# Reading a Ribonuclease Surface, One Replacement at a Time

A phenylalanine sits between two prolines on an exposed loop: greasy, aromatic and hemmed in by stiff neighbors. It is the most distinctive feature of this site on guanyl-specific ribonuclease Sa3, a bacterial enzyme that cuts RNA. The binder is a nanobody, a single antibody domain that reaches its target mainly through three loops.

Target sequence: MGTVRESRLPVEARRTLVLIDKGGPFPYAKDGVVFGNFEGHLPKHRRGYYHEYTVSTPGSHDRGARRMVTGQGGEIYYTDDHYNSFRAVLR

Starting nanobody sequence: QVQLVESGGGLVQAGGSLRLSCAASGRTFSINAMGWFRQAPGKERDIVAAISREGDTTYYADSVKGRFTISRDNAKNTVYLQMNSLKPEDTAVYYCNAYVKWPGTGQIERSWGQGTQVTVSS

A model of the two together, with the target as the first chain:
Amino acid sequence: MGTVRESRLPVEARRTLVLIDKGGPFPYAKDGVVFGNFEGHLPKHRRGYYHEYTVSTPGSHDRGARRMVTGQGGEIYYTDDHYNSFRAVLR
Amino acid sequence: QVQLVESGGGLVQAGGSLRLSCAASGRTFSINAMGWFRQAPGKERDIVAAISREGDTTYYADSVKGRFTISRDNAKNTVYLQMNSLKPEDTAVYYCNAYVKWPGTGQIERSWGQGTQVTVSS
Repeated sequence: MGTVRESRLPVEARRTLVLIDKGGPFPYAKDGVVFGNFEGHLPKHRRGYYHEYTVSTPGSHDRGARRMVTGQGGEIYYTDDHYNSFRAVLR
Repeated sequence: QVQLVESGGGLVQAGGSLRLSCAASGRTFSINAMGWFRQAPGKERDIVAAISREGDTTYYADSVKGRFTISRDNAKNTVYLQMNSLKPEDTAVYYCNAYVKWPGTGQIERSWGQGTQVTVSS
């Protein structure tokens, strides 16, 4: 799995991380829901280990394809292709 | 565990006002941000307003800016939504929301209330 430094993330992704650290608020009703990891792109864990958050896409009318996924061990993953690939976020 | 109970909904004429309240109970010291979402028939649940734990940061949907005011009273574990200049398009079920950050895992869990109906007649 590739990596990305937090400072190299798009500004919208860095803003989402700030909200995650603060415990909200989040603008989308689906922010914070369980991420199932059905395709196994992330390390395997029990259901409920991963939660996902929207990273807003400028000019988009919907949630777009960008997401932040958090794990219970403090892991952070970023996708910009609607879960098809992830990079581990280095803080 | 956090339980949320909304109140203050009802029927009001266009141009009128309502004040929604949402009282939290249970493990309330774990509550961080709180907010209001709404869902009209056939639509998704959309954000209306949100407020940080300390009350120093607020967010409003563009459609309600200048008309709605969110506030919270942490001593009462209650969030309020003052809705002024109501329009028929504000008709929806309004849901209170709280974000709980669990100290063991650091994960954020959302808690929802049951919803309160707001109906604005023309």

Numbering runs sequentially along each chain, not by an antibody scheme. The phenylalanine is the target's Phe26, flanked by Pro25 and Pro27. Nearby lie Gly23 and Gly24, the positively charged Lys22, and a patch with His51, Tyr53 and Gln72. In the starting model, the binder's third loop covers much of this surface, while its first two loops meet the glycines and Pro25.

The structures and the binding outcomes below all come from computation, not from experiment, and whether any of these designs really binds is unknown. Each step changes the parent, meaning the best design so far.

## Step 1: Positions 50, 107, 108 and 110

What happens with isoleucine in place of Ala50, arginine in place of Gln107, asparagine in place of Ile108 and phenylalanine in place of Arg110? In the parent, Ala50 rests on the target's Pro25, and Gln107 on His51 and Gln72. Ile108 nestles among Ile20, Gly23, Phe26 and Tyr53, while Arg110 hydrogen-bonds to the backbone of Ala29 and Asp31.

The new design is far inferior by the score, so the parent stays. The model finds no binding arrangement it trusts, which leaves no new contacts to read. Putting polar asparagine into a greasy pocket may contribute, but four replacements arrive together and none can be singled out.

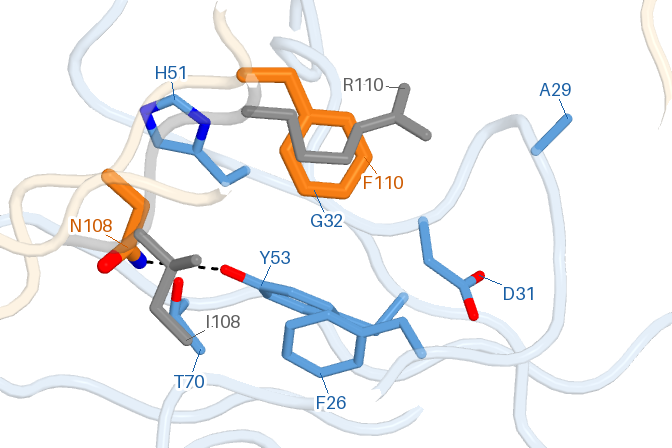
Close-up of phenylalanine in place of Arg110 and asparagine in place of Ile108, old side chains gray, new ones orange, and target residues including Phe26, Ala29, Asp31 and Tyr53 blue. Only one of the repeated predictions is pictured each time, with dashes for its possible hydrogen bonds; some don't hold up in repeat predictions, and the text doesn't count them.

## Step 2: Positions 32, 33, 105 and 108

Can the parent take glycine in place of Asn32, proline in place of Ala33, glutamate in place of Thr105 and valine in place of Ile108? Asn32 lies against the target's Gly23, Ala33 against Gly24 and Pro25, and Thr105 only grazes Gln72. Ile108 fills the pocket around Phe26.

The calculation strongly disfavors the set, and the parent is kept. Again no trustworthy arrangement emerges. Glycine removes a side chain and proline stiffens the first loop, either of which could hurt, but the mixture hides the cause.

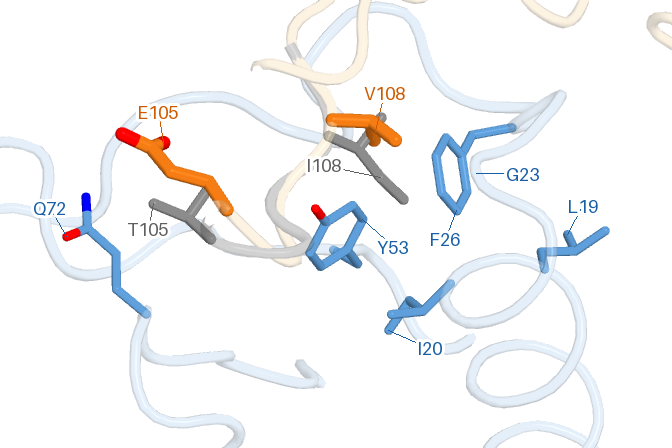
Close-up of valine in place of Ile108 and glutamate in place of Thr105, with the target's Ile20, Phe26, Tyr53 and Gln72 among the residues drawn.

## Step 3: Position 99

Does a larger aromatic help, with tryptophan in place of Tyr99? The tyrosine, in the third loop, lies against the target's Pro25 and Phe26.

Predicted binding is essentially unchanged, so the parent stays as it was. Trp99 covers the same two residues. Arg110 gains a hydrogen bond to the backbone of Tyr28 but gives up its packing against Lys30 and Asp31. Both side chains are aromatic and suit a proline-phenylalanine surface, which probably explains the tie.

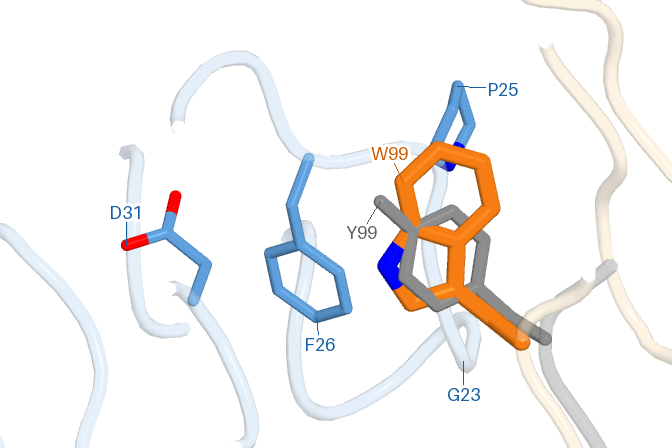
Close-up of tryptophan in place of Tyr99, with the target's Gly23, Pro25, Phe26 and Asp31 drawn.

## Step 4: Position 50

What does leucine do in place of Ala50, the small second-loop residue that touches the target's Pro25?

By the model, this design is much less likely to bind, and the parent is unchanged. No reliable arrangement survives to show where Leu50 would go. As this is the only replacement, the effect belongs to it: the likely reason is that leucine is too bulky for a space that alanine fits.

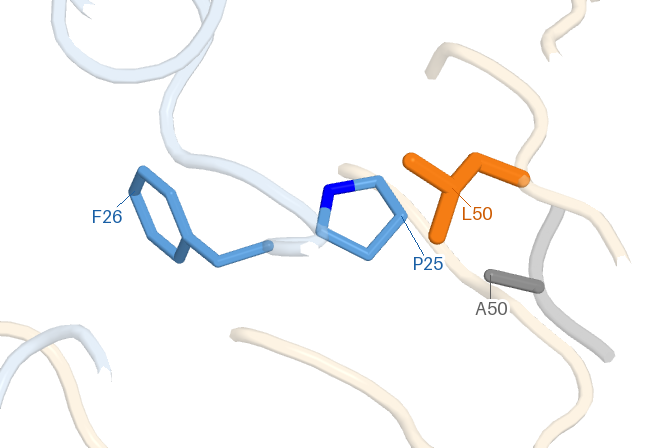
Close-up of leucine in place of Ala50, with the target's Pro25 and Phe26 drawn.

## Step 5: Position 57

Is anything gained from isoleucine in place of Thr57, a second-loop residue with no steady contact on the target?

Yes: the design is superior by the score and becomes the new parent, carrying Ile57 forward. Ile57 now lies against the target's Lys22 and Pro25, and the neighboring Asp56 forms a salt bridge with Lys22. Arg110 loses its packing on Lys30. A greasy side chain probably suits Pro25 and the carbon chain of Lys22 better than threonine does.

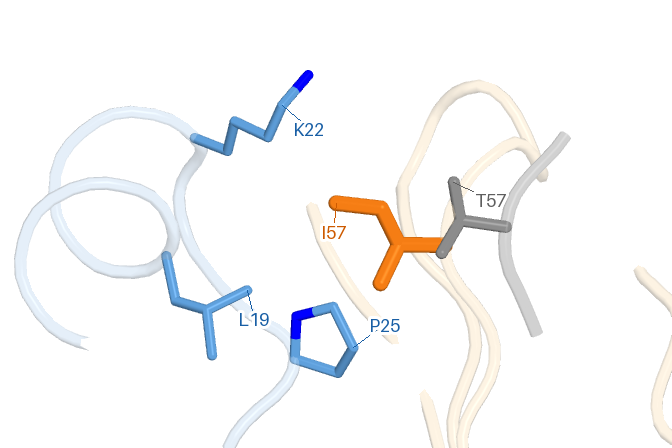
Close-up of isoleucine in place of Thr57, with the target's Leu19, Lys22 and Pro25 drawn.

## Step 6: Positions 50, 52, 56 and 108

Can charge be rearranged around Lys22, with valine in place of Ala50, aspartate in place of Ser52, glutamate in place of Asp56 and serine in place of Ile108? In the parent, Ala50 meets the target's Pro25, Ser52 only brushes Gly24 and Pro25, and Asp56 pairs with Lys22. Ile108 fills its pocket and also bonds to His51 through its own backbone.

Predicted binding is greatly reduced, and the parent remains. Asp52 takes over the salt bridge with Lys22, while Glu56 touches nothing steadily. Val50 keeps Pro25, but Ser108 is left with only loose contacts to Gly32, His51 and Tyr53. Small, polar serine probably fills the greasy pocket poorly, though its share of the loss is not isolated.

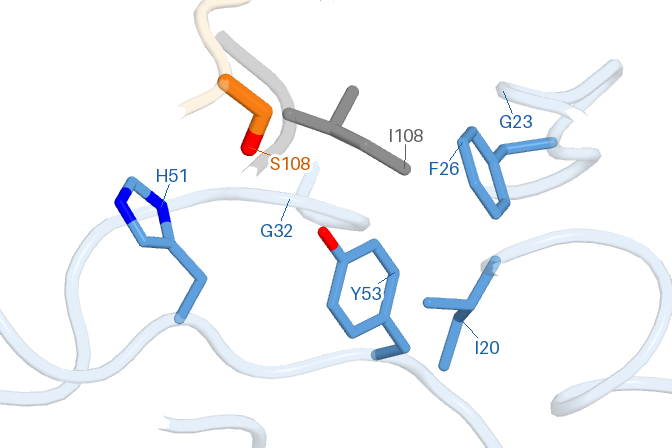
Close-up of serine in place of Ile108, with the target's Ile20, Gly23, Phe26, Gly32, His51 and Tyr53 drawn.

## Step 7: Position 103

Does arginine in place of Pro103 matter, when this third-loop proline has no steady contact with the target?

It does: the calculation disfavors the replacement, and the parent is retained. Arg103 makes no steady contact either. The only shift is at Arg110, which trades packing on the target's Gly32 for Ala29. That hardly explains the result; losing a stiff proline may disturb the loop.

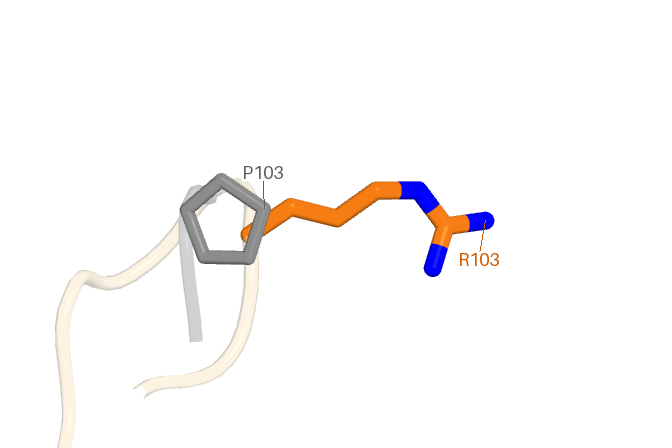
Close-up of arginine in place of Pro103, with no target residue close enough to be drawn.

## Step 8: Positions 52, 57, 99 and 105

How does the parent respond to arginine in place of Ser52, valine in place of Ile57, phenylalanine in place of Tyr99 and proline in place of Thr105? Ser52 barely reaches the target's Gly24 and Pro25, and Ile57 covers Lys22 and Pro25. Tyr99 lies on Phe26, and Thr105 on Gln72.

The combination is less likely to bind, by the model, so the parent stays. Arg52 reaches Pro25 but sits near Lys22, Val57 loses steady contact, Phe99 covers Pro25 and Phe26, and Pro105 moves from Gln72 to Gly74. Two positive charges close together should repel, a plausible but unisolated part of the loss.

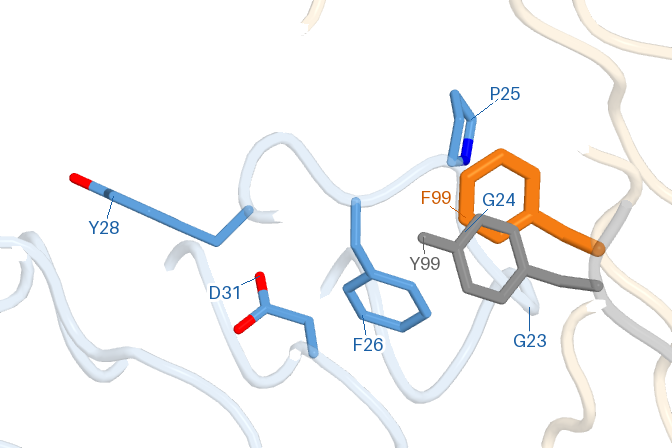
Close-up of phenylalanine in place of Tyr99, with the target's Pro25, Phe26, Tyr28 and Asp31 among the residues drawn.

## Step 9: Position 52

What if Ser52, with its faint contacts to the target's Gly24 and Pro25, gives way to asparagine alone?

The result is inferior by the score, and the parent is not replaced. Asn52 makes no steady contact. Nearby, Asp56 loses its salt bridge with Lys22, Ile57 lets go of the same lysine, and Ala33 loses a backbone hydrogen bond with Gly23. Weaker engagement of Lys22 may be part of the cost.

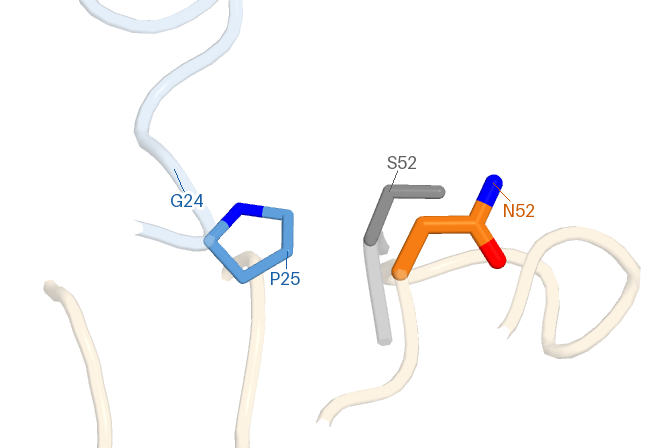
Close-up of asparagine in place of Ser52, with the target's Gly24 and Pro25 drawn.

## Step 10: Position 105

Can a negative charge serve here, with glutamate in place of Thr105, which rests on the target's Gln72?

Predicted binding is reduced, and the parent carries on unchanged. Glu105 loses Gln72 and finds no steady partner. Tyr59 gains Pro27 while Phe37 loses it. A charge with nothing to pair with is a likely handicap.

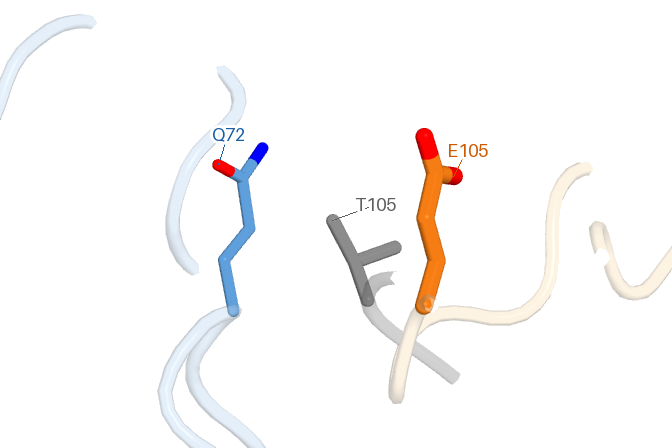
Close-up of glutamate in place of Thr105, with the target's Gln72 drawn.

## Step 11: Positions 52, 99, 100 and 107

What do asparagine in place of Ser52, tryptophan in place of Tyr99, glutamine in place of Val100 and isoleucine in place of Gln107 do together? Ser52 has only faint contacts, Tyr99 lies on the target's Phe26, and Val100 touches nothing steadily. Gln107 packs against His51 and Gln72 and hydrogen-bonds to Thr70 and to the backbone of Tyr49.

The calculation favors the set, and all four join Ile57 in the new parent. Trp99 covers both Pro25 and Phe26; Ile107 keeps His51 and Gln72 but gives up the hydrogen bonds. Asn32 gains one to the backbone of Lys22, while Asp56 again loses its salt bridge. Broader greasy contact may outweigh the lost polar bonds, but the credit cannot be divided.

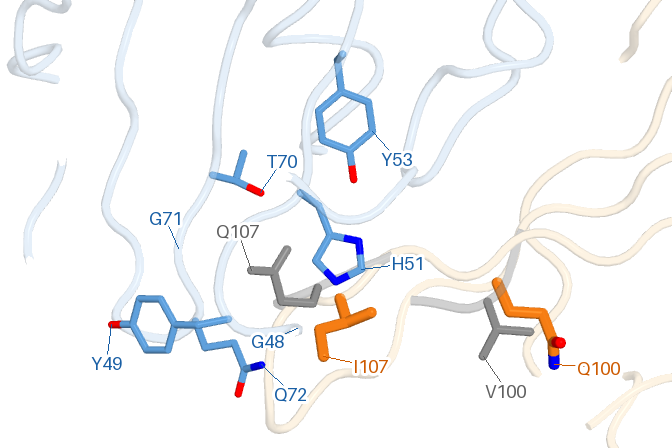
Close-up of isoleucine in place of Gln107 and glutamine in place of Val100, with the target's Tyr49, His51, Thr70 and Gln72 among the residues drawn.

## Step 12: Position 29

Does serine in place of Phe29 register at all, given that this first-loop phenylalanine has no steady contact with the target?

Barely, if at all: the design scores level with the parent, which stays. Ser29 makes no steady contact either, so a neutral result fits a position away from the interface.

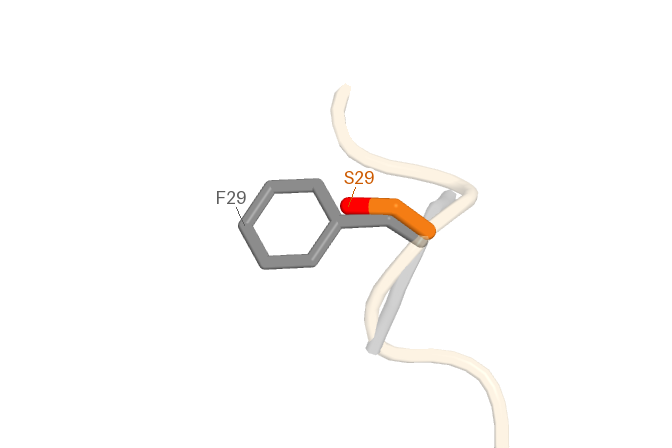
Close-up of serine in place of Phe29, with no target residue close enough to be drawn.

## Step 13: Positions 99, 105, 108 and 110

Can polar groups take over, with serine in place of Trp99, asparagine in place of Thr105, arginine in place of Ile108 and glutamine in place of Arg110? Trp99 covers the target's Pro25 and Phe26, Thr105 meets Gln72, Ile108 fills its pocket, and Arg110 bonds to the backbone of Ala29.

By the model, the design is far less likely to bind, and the parent holds. Ser99 keeps only Phe26, and Asn105 only grazes Gln72. Arg108 bonds to the backbone of Ile20 but loses Gly23, while Gln110 bonds to the backbone of Tyr28, Ala29 and Asp31. New hydrogen bonds evidently do not rescue the set; the loss of greasy and aromatic surface is a likely reason.

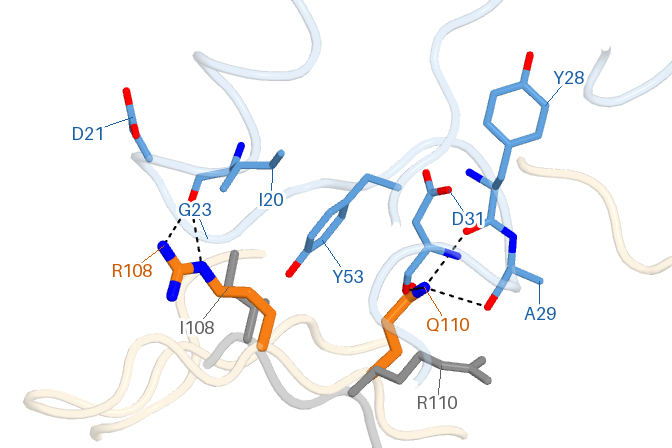
Close-up of arginine in place of Ile108 and glutamine in place of Arg110, with the target's Ile20, Tyr28, Ala29, Asp31 and Tyr53 among the residues drawn.

## Step 14: Positions 51, 57, 105 and 108

How much does shape matter among similar side chains, with valine in place of Ile51, leucine in place of Ile57, alanine in place of Thr105 and valine in place of Ile108? Ile51 grazes the target's Pro25, Ile57 covers Lys22 and Pro25, Thr105 meets Gln72, and Ile108 fills its pocket.

Predicted binding is about the same, and the parent stays. Val108 keeps every pocket neighbor and adds a backbone hydrogen bond to Tyr53. Leu57 and Ala105 hold on only loosely, and Val51 loses its touch. Keeping the pocket greasy may offset the weaker contacts elsewhere.

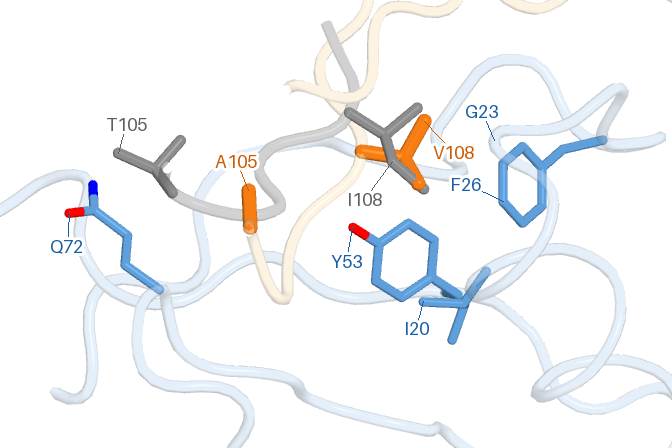
Close-up of valine in place of Ile108 and alanine in place of Thr105, with the target's Ile20, Gly23, Phe26, Tyr53 and Gln72 drawn.

## Step 15: Positions 32, 105, 107 and 108

What follows from phenylalanine in place of Asn32, valine in place of Thr105, threonine in place of Ile107 and methionine in place of Ile108? Asn32 touches the target's Gly23 and bonds to the backbone of Lys22. Thr105 meets Gln72, Ile107 meets His51 and Gln72, and Ile108 sits in its pocket.

The set is strongly disfavored by the calculation, leaving the parent in place. No dependable arrangement appears. Phenylalanine cannot replace asparagine's hydrogen bond, one possible cause among four replacements.

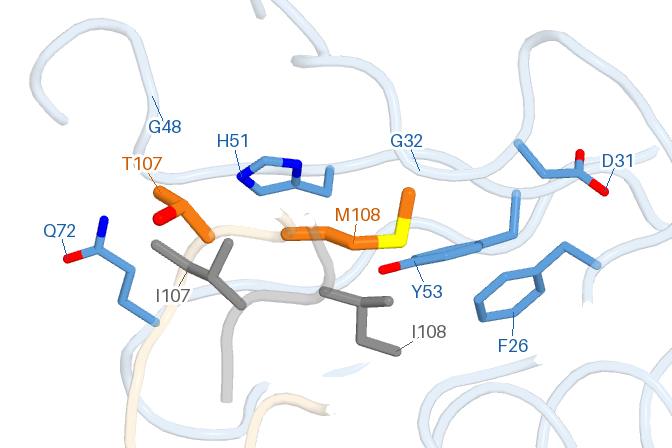
Close-up of methionine in place of Ile108 and threonine in place of Ile107, with the target's Phe26, His51, Tyr53 and Gln72 among the residues drawn.

## Step 16: Positions 29, 102, 104 and 109

Can residues without steady target contacts still matter, with serine in place of Phe29, serine in place of Trp102, arginine in place of Gly104 and tyrosine in place of Glu109?

They can: the design is superior by the score, and all four replacements enter the new parent. None of the new side chains touches the target steadily; the one gain is Tyr59 against Pro27. The contacts therefore explain little. Serine at 29 is neutral alone in Step 12, so the benefit probably depends on the third-loop replacements, perhaps through the loop's own shape.

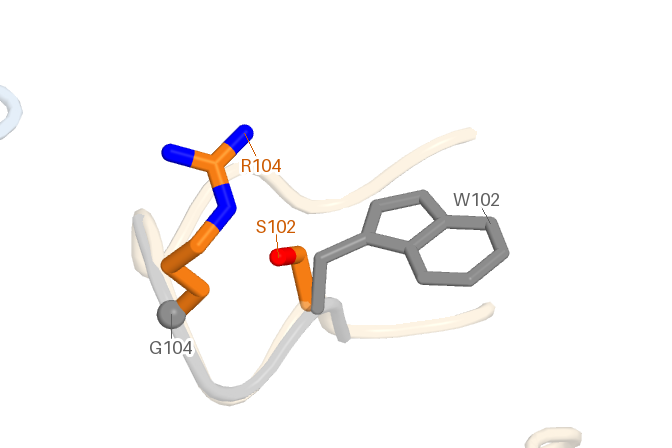
Close-up of arginine in place of Gly104 and serine in place of Trp102, with no target residue close enough to be drawn.

## Step 17: Positions 32, 99, 105 and 110

Will close relatives do, with glutamine in place of Asn32, histidine in place of Trp99, asparagine in place of Thr105 and histidine in place of Arg110? Asn32 touches the target's Gly23 and bonds to the backbone of Lys22, Trp99 covers Pro25 and Phe26, and Thr105 meets Gln72. Arg110 bonds to the backbone of Ala29 and Asp31.

Predicted binding is reduced, so the parent remains. Gln32 keeps Gly23 but loses the hydrogen bond, His99 keeps only Phe26, Asn105 weakens, and His110 hovers near Ala29, Asp31 and Val33. The shorter reach of histidine compared with arginine may matter, though no single replacement can be blamed.

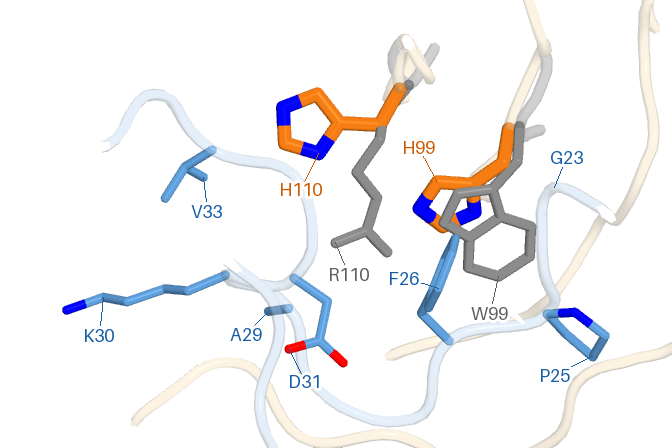
Close-up of histidine in place of Arg110 and histidine in place of Trp99, with the target's Pro25, Phe26, Ala29 and Asp31 among the residues drawn.

## Step 18: Position 32

What does isoleucine do in place of Asn32, which touches the target's Gly23 and hydrogen-bonds to the backbone of Lys22?

The design is far inferior by the score, and the parent is kept. The model offers no arrangement worth trusting. With a single replacement the cause is clear in place, if not in detail: isoleucine has no polar group in its side chain to make that hydrogen bond.

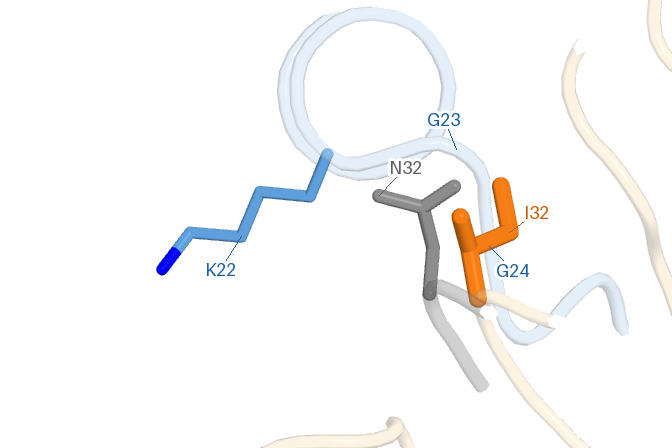
Close-up of isoleucine in place of Asn32, with the target's Lys22, Gly23 and Gly24 drawn.

## Step 19: Positions 50, 105, 108 and 110

Can a large aromatic find new ground, with proline in place of Ala50, tryptophan in place of Thr105, leucine in place of Ile108 and lysine in place of Arg110? Ala50 meets the target's Pro25, Thr105 meets Gln72, Ile108 fills its pocket, and Arg110 bonds to the backbone of Ala29 and Asp31.

The calculation disfavors the set, and the parent stands. Trp105 reaches Ile20, Thr70, Gly74 and Ile76 and bonds to Asp21, and Lys110 keeps both of arginine's bonds. Yet the whole binder shifts: Leu108 loses Ile20, Ala33 loses Gly24 and Phe37 loses Pro27. Bulky tryptophan may push the binder out of place, at a cost its new contacts do not repay.

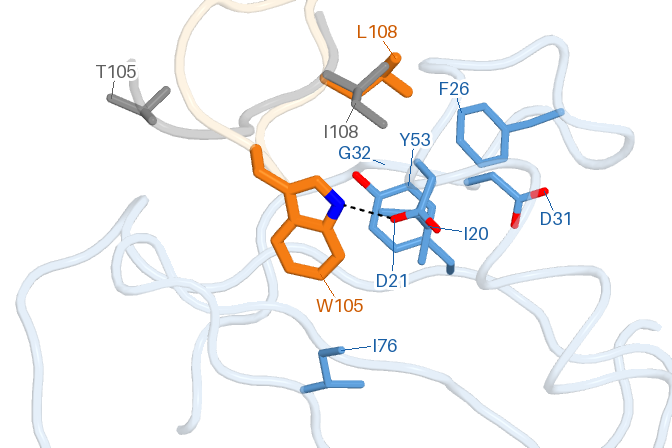
Close-up of leucine in place of Ile108 and tryptophan in place of Thr105, with the target's Ile20, Asp21, Tyr53 and Ile76 among the residues drawn.

## The best design

The best design overall is the one from Step 16, far superior to the start by the score. It carries Ser29, Asn52, Ile57, Trp99, Gln100, Ser102, Arg104, Ile107 and Tyr109.

Final nanobody sequence: QVQLVESGGGLVQAGGSLRLSCAASGRTSSINAMGWFRQAPGKERDIVAAINREGDITYYADSVKGRFTISRDNAKNTVYLQMNSLKPEDTAVYYCNAWQKSPRTGIIYRSWGQGTQVTVSS

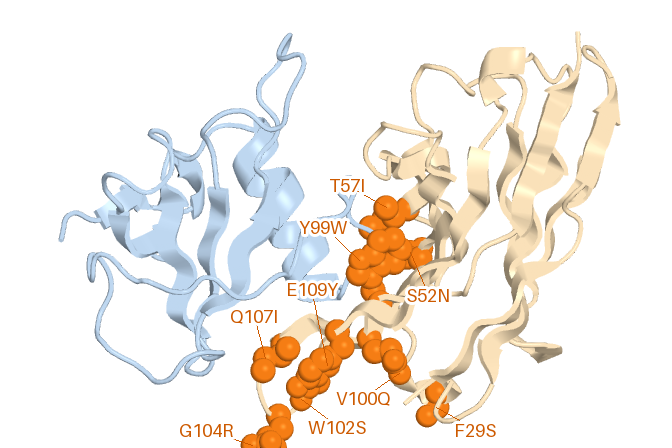
The whole final complex, target pale blue and binder pale orange, with the side chains that differ from the start shown as orange spheres.

## What this target wants from a binder

The predictions favor a greasy, well-fitted center. Binder position 108 faces the target's Ile20, Gly23, Phe26 and Tyr53. Isoleucine serves there, and valine is tolerated in one combination. Asparagine, serine and arginine appear only in disfavored sets, as do leucine and methionine, always alongside other replacements. Position 99 wants a broad aromatic over Pro25 and Phe26: tyrosine and tryptophan tie when compared directly.

Around the edge, the clearest lessons come from single replacements. Position 50 favors small alanine against Pro25, and leucine is strongly disfavored. Position 32 favors asparagine, while isoleucine is strongly disfavored. Position 57 gains from isoleucine beside Lys22 and Pro25. Position 105 favors threonine over glutamate near Gln72.

Other lessons stay tentative. Arginine at 110 reaches the backbone of Ala29 and Asp31, and every set that replaces it loses, even when those bonds persist. Isoleucine at 107 belongs to a favored set but is never tested alone. Asparagine at 52 is disfavored alone yet present in a favored set, so its value seems to depend on its surroundings.

The predictions advise against placing positive charge beside Lys22, polar groups in the Phe26 pocket, or bulk where alanine fits. They also advise against ignoring residues that never touch the target: arginine at 103 is disfavored, while the changes at 29, 102, 104 and 109 together are favored, for reasons the contacts do not reveal.